Designing a minibinder against a four helix bundle protein from Luteitalea

This site poses a problem of mixed chemistry. On the target, a four helix bundle protein from Luteitalea, aromatic and aliphatic side chains lie among charged ones, so a binder has to cover oily surface while leaving the charges access to water or a partner.

Target sequence: MSTQPRDLTERSLQFSRDLLLFIEREQERRVFPPRLLDQLMRAGTSIGAQNAEADSAISRKHLLSLRARALQEATETQYWLKVLASADRSDSAESIQKLTGQASELVAILTTCVKRLRGQ

Starting binder, 69 residues: METKEEKELKELRKLAEERLKEHGIEFDEENQEVLEFLFRIFGKKGLPLDKIADIVIYVILGKPEKVDI

Predicted structure:
């Protein structure tokens, strides 16, 4: 999967926006514990923060570190979305599925980036 | 008379409290809310209490970032 740095930053920024809207709605509905939603928000928005910082990386080693961190955050985000999906709430299911798809795309892209940077 | 679920919830709380104490963190009502939510979901799916406790701790402490890979 070939993705340019700016494209990855834009993808993760859009994910952050979609995630924050979802979190805001779920906080109003009070279905999920606030602390769990906070963990999802932190992990999910960190993906974009790491990718944005990566746009300014000055060495391959630094870039690898930032992409690896973004991958860890994307993987954690998938985990939290899986936890929410396990509650089997039909009223949240479509939104969770959409976010999960976006997080999975980020994981796939970041996995490829990390592999290439490690000397593949 | 305590139900099976009430006994398991108390055991889960003990597991979580022990692990948090190792980190100097007291178990509070917000953590109890997380614990009860996860027990309801994963207990029904048959996940062992030890594994549910792991997830509870992960939510409370957060997943530490790993930098060196």
């Amino acid at each position: 999967m070939s993705t340019q740095p700016r494209d990855l930053t834009e993808r993760s920024l859009q994910f952050s926006r979609d995630l924050l809207l979802f979190i805001e709605r779920e906080q109003e509905r009070r279905v999920f514990p606030p602390r769990l939603l906070d963990q999802l928000m932190r992990a999910g928005t960190s993906i974009g923060a790491q990718n944005a910082e990566a746009d300014s990386a000055i060495s391959r080693k630094h870039l690898l570190s930032l992409r690896a961190r973004a991958l860890q955050e994307a993987t954690e985000t998938q985990y939290w979305l899986k936890v929410l999906a396990s509650a089997d709430r039909s009223d949240s299911a479509e939104s969770i599925q959409k976010l999960t798809g976006q997080a999975s795309e980020l994981v796939a892209i970041l996995t490829t980036c990390v592999k290439r940077l490690r000397g593949q | 008379m305590e139900t099976k679920e009430e006994k398991e919830l108390k055991e889960l709380r003990k597991l979580a409290e022990e692990r948090l104490k190792e980190h100097g963190i007291e178990f509070d009502e917000e953590n109890q809310e997380v614990l009860e939510f996860l027990f309801r979901i994963f207990g029904k799916k048959g996940l062992p209490l030890d594994k549910i406790a792991d997830i509870v701790i992960y939510v409370i402490l957060g997943k530490p970032e790993k930098v060196d890979i």

Every statement about binding here rests on a prediction, with structures and outcomes alike computed rather than measured. Mutations are always in the binder. Each mutant is made from the working design, the best so far, and its mutations are kept only if it ranks higher.

1. What do E5D, Y58G and E65K do together? Binder Y58, in helix 3, rests against target Y79 and W80, while E5 in helix 1 and E65 in a loop have no lasting contact. Predicted affinity increases greatly, and this mutant becomes the working design. G58 only grazes target W80, K65 brushes target Y79, D5 stays clear, and binder F37 loses contact with target L36. Removing the bulky ring may let the neighboring loop settle against the target, though no single mutation can be credited.

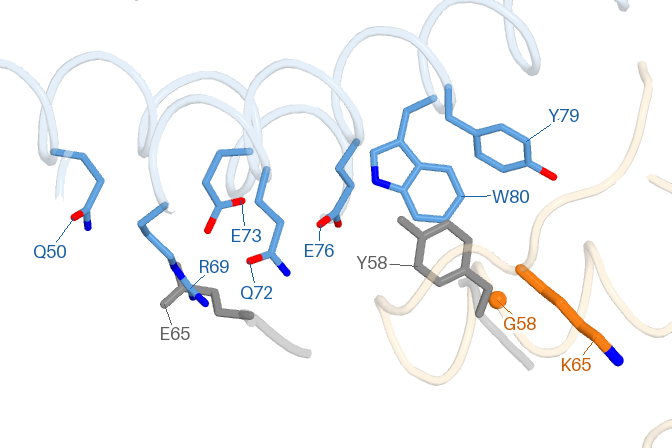
Y58G and E65K, with old side chains in gray, new ones in orange, and target residues including E76, Y79 and W80 in blue. Each close-up shows one of several predicted models, with close polar atoms joined by dashes; a bond that most other predictions lack is treated as absent in the text.

2. What if G58Y restores the tyrosine, alongside I41V and I55V? Binder I41, in helix 2, lies against target S86 and A87; I55, in helix 3, skims target Y79 and V83; and G58 grazes target W80. The mutant ranks far lower. V41 keeps its partners, V55 skims only target Y79, and Y58 regains both target rings, but binder P64 loses its hold on target E76, Y79 and W80. The tyrosine plausibly competes with the loop for this surface, although the valines may contribute.

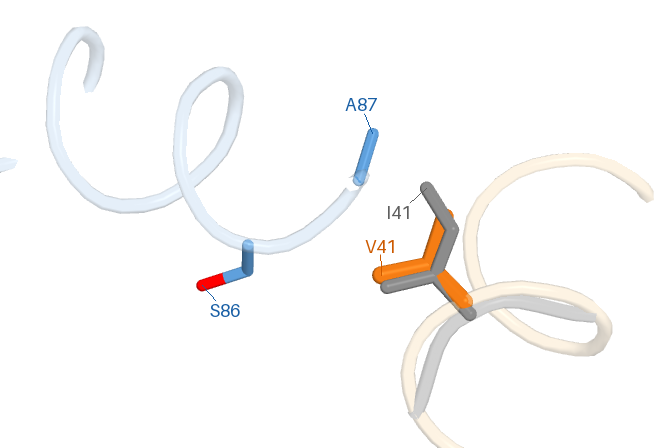
I41V beside target S86 and A87.

3. How does helix 2 respond to E30Q, V34Y and F37I? Binder E30 and V34 lean on target R35, with E30 also near the like charge of target D38, and F37 covers target F32 and P33. Predicted binding is much weaker. The mutant cannot be placed reliably on the target, so no contacts are available to explain the loss.

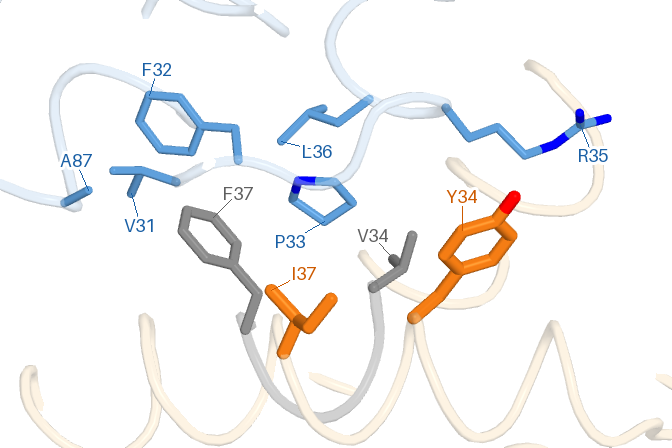
F37I and V34Y with target residues including F32, P33, R35 and L36.

4. What comes of P64Q? This binder loop proline sits against target E76, Y79 and W80. Predicted affinity decreases. Glutamine keeps the first two partners but loses the tryptophan, and binder I69 leaves target Y79. New polar links from binder D28 and N31 to target R35 do not make up the difference. Proline's rigid ring probably both fits the aromatic surface and steadies the loop.

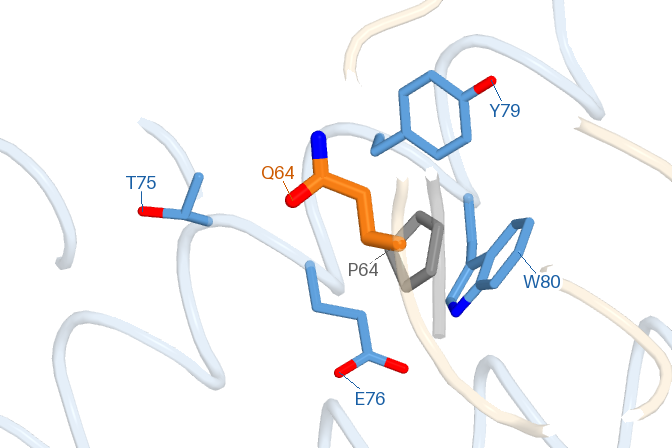
P64Q beside target T75, E76, Y79 and W80.

5. Does L38I, in helix 2, make a difference? The leucine has only a glancing contact with target V83. The ranking is essentially unchanged. Isoleucine touches the same residue just as lightly, suggesting that the interface depends little on where this side chain branches.

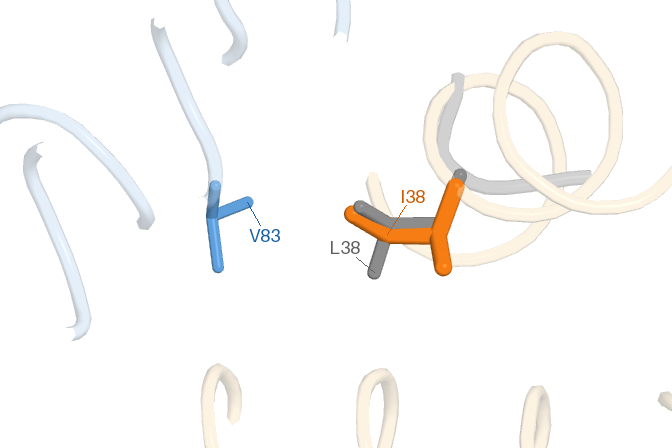
L38I beside target V83.

6. How do the loop mutations E2S, K63E and I69L fare? Binder E2 and K63 have no regular partner, while I69 lies on target Y79, K82 and V83 and makes a backbone hydrogen bond to that lysine. Predicted affinity stays about level. L69 keeps the packing without the hydrogen bond, E63 brushes target W80, and S2 remains free. Leucine seems an adequate hydrophobic substitute at the chain's end.

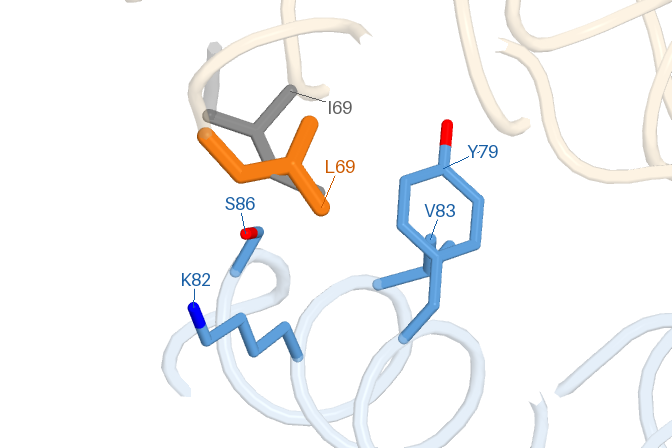
I69L with target Y79, K82, V83 and S86.

7. What happens when G58A adds a methyl group to helix 3? The glycine scarcely reaches target W80. This mutant ranks about the same. Alanine lightly touches target Y79 and W80, while binder V59 loses contact with target R35 and binder I69 loses its hydrogen bond to target K82. There appears to be room for a very small side chain here.

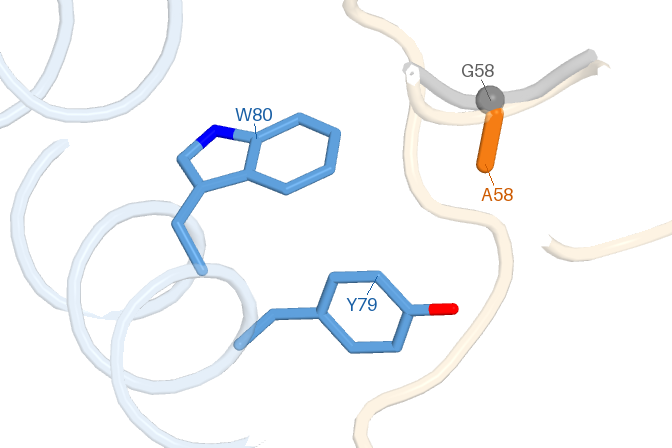
G58A beside target Y79 and W80.

8. What is the effect of K66F? This binder loop lysine has no persistent contact with the target. Predicted binding is stronger, and K66F joins the working design. The phenylalanine settles against target T75 and Y79. Binder V67 gains a backbone hydrogen bond to target Y79 and binder N31 bonds to target R35, although binder I60 and I69 lose their backbone bonds to the target. The ring likely anchors the loop by covering surface that the flexible, charged lysine left open.

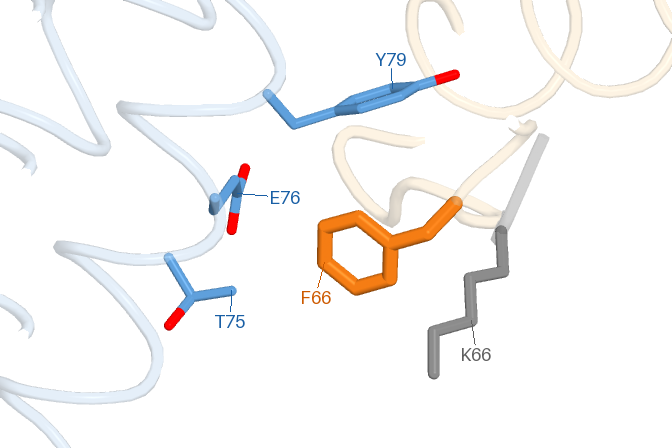
K66F with target T75, E76 and Y79.

9. Does shortening a helix 3 side chain with I60V matter? The isoleucine just skims target R35 and Q39. Predicted affinity hardly moves. Valine skims the same pair, and binder V34 picks up target P33. The missing methyl group probably contributes little to the interface.

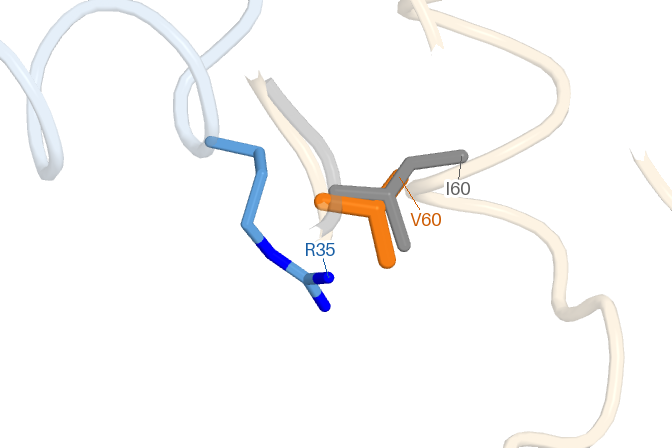
I60V beside target R35.

10. What about N31S, I60V and I69L in combination? Binder N31, in helix 2, hydrogen bonds to target R35; I60 grazes target R35 and Q39; and I69 rests on target Y79, K82 and V83. There is no clear change in rank. S31 loses contact, V60 makes a backbone hydrogen bond to target R35, and L69 retains the packing. Either the asparagine's bond is dispensable or the new one compensates.

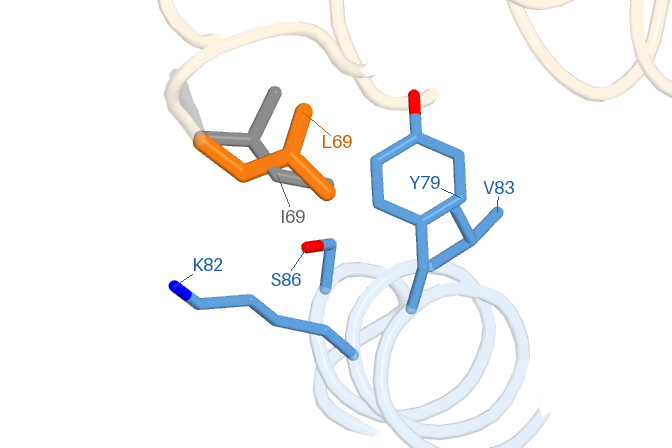
I69L beside target Y79, K82, V83 and S86.

11. How does helix 2 take a hydroxyl group through I41T? The isoleucine meets target S86 and A87. Predicted binding is about as strong as before. Threonine holds both contacts, while binder F37 reaches target A87 and binder F42 reaches target V83. This small, partly polar patch apparently does not require a large hydrophobic partner.

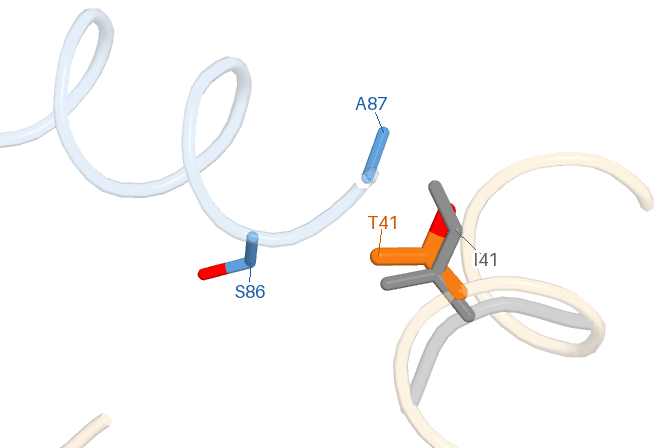
I41T with target S86 and A87.

12. What follows from K45Y? The lysine, in helix 2, lies along target S86 and forms a salt bridge with target D88. Predicted affinity decreases sharply. Tyrosine finds no stable partner, and binder I69 slips off target Y79 while regaining its backbone bond to target K82. The likely cause is that a stiff, neutral ring replaces neither lysine's charge nor its flexible reach.

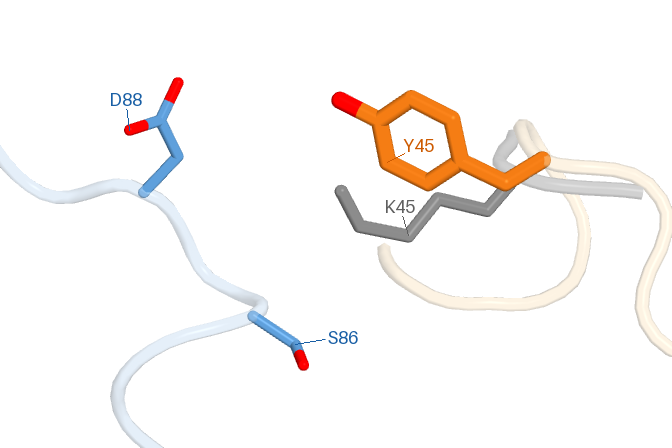
K45Y beside target S86 and D88.

13. Where do I41T, V59I and F66M leave the design? Binder I41 touches target S86 and A87, and F66 touches target T75 and Y79. V59, in helix 3, nestles among target R35, L36 and W80, with a backbone hydrogen bond to target Q39. The mutant ranks lower. All the new residues keep these partners, although binder I69 loses target Y79, so the contacts explain little. Since I41T alone is neutral, suspicion falls on crowding by isoleucine or the loss of the flat ring to methionine.

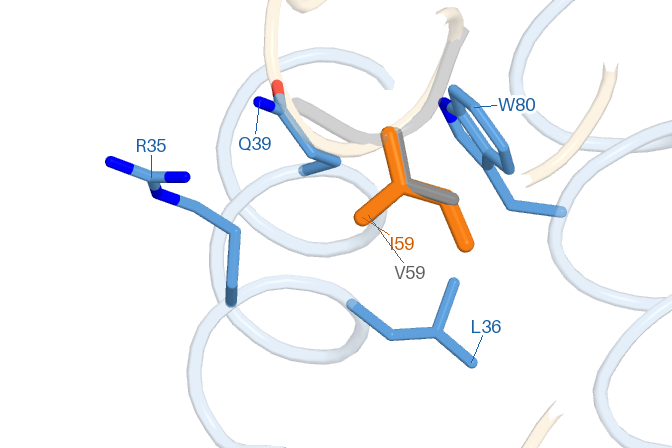
V59I among target R35, L36, Q39 and W80.

14. What results from F37A, G62T and I69Q? Binder F37 covers target F32, P33 and L36; the loop residue G62 brushes target Q39, R42 and E76; and I69 lies on target Y79, K82 and V83. Predicted binding is far weaker. No trustworthy bound arrangement emerges. Losing hydrophobic side chains at separate parts of the interface could be responsible, as could restricting the loop at its glycine, but these effects cannot be separated.

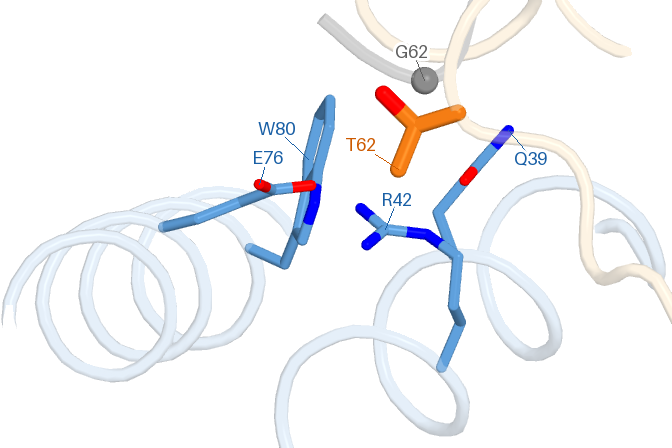
G62T, with the mutant laid onto the earlier design's pose, near target Q39, R42, E76 and W80.

15. And F37L on its own? The helix 2 phenylalanine spans target F32, P33 and L36. This mutant ranks much lower. Leucine holds only target P33, and target R35 loses its salt bridge with binder E30 and hydrogen bond with binder N31, while gaining a backbone bond to binder I60. Hydrophobicity alone seems insufficient: the broad ring probably fills this patch and helps position the helix.

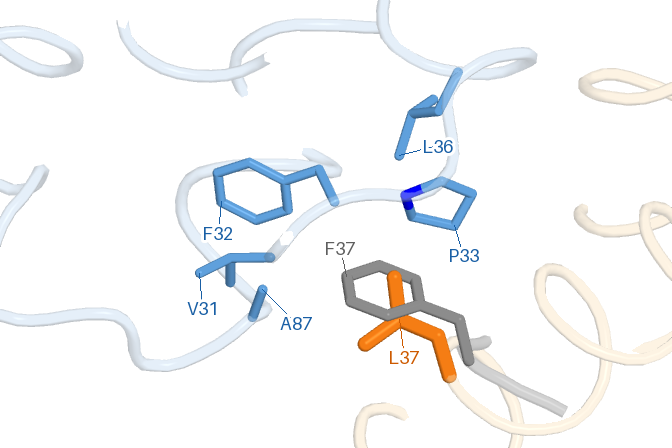
F37L with target V31, F32, P33, L36 and A87.

16. What do V56F, V59A and I60V do to helix 3? Binder V56 has no regular target partner, V59 fits among target R35, L36 and W80 and bonds to target Q39, and I60 grazes target R35 and Q39. Predicted affinity is roughly unchanged. A59 keeps only target W80 and the backbone hydrogen bond, F56 stays off the target, and V60 still only grazes it. New packing by binder F37 and F42, on target A87 and V83 respectively, may offset what alanine gives up.

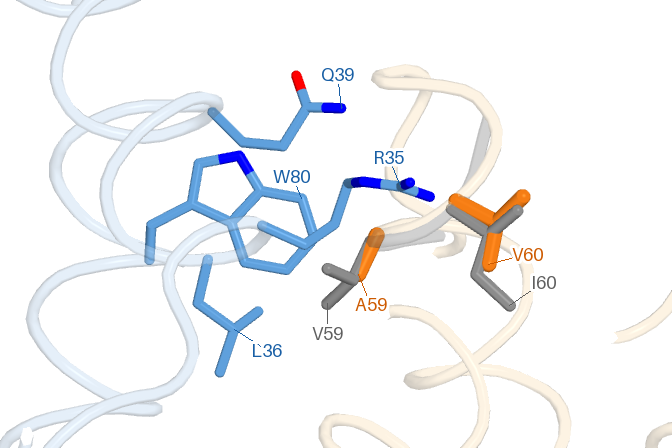
V59A and I60V beside target R35, L36, Q39 and W80.

The best design overall is mutant 8, which carries E5D, Y58G, E65K and K66F. It ranks far higher than the start, and its interface is predicted with confidence.

Final sequence: METKDEKELKELRKLAEERLKEHGIEFDEENQEVLEFLFRIFGKKGLPLDKIADIVIGVILGKPKFVDI

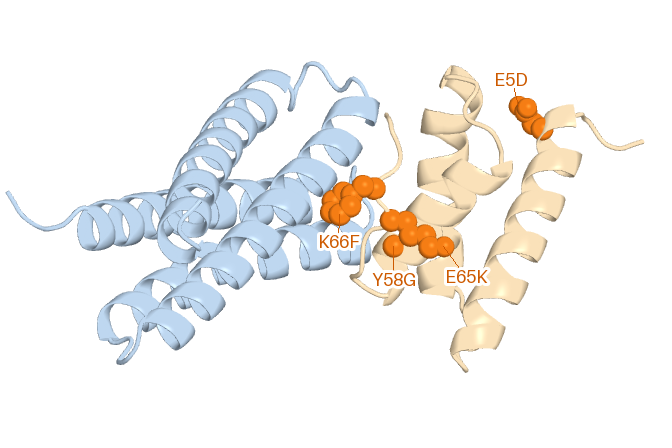
The whole final complex, with the target in pale blue, the binder in pale orange, and side chains that differ from the start as orange spheres.

What does this target want from a binder? In helix 2, the predictions favor phenylalanine at 37 against target F32, P33 and L36, and lysine at 45 paired with target D88. Binder E30, N31 and V34 surround target R35. In helix 3 they favor glycine or alanine at 58 and a compact residue at 59, whose backbone bonds to target Q39. In the final loop they favor proline at 64, phenylalanine at 66 and isoleucine or leucine at 69, all gathered around target Y79.

Modest substitutions at binder positions 38, 41 and 60 leave predicted affinity about level. The clearest things to avoid are trading the ring at 37 for an aliphatic side chain, the lysine at 45 for tyrosine, or the proline at 64 for glutamine. A bulky residue at 58 also looks unfavorable, though that evidence comes only from combined mutations.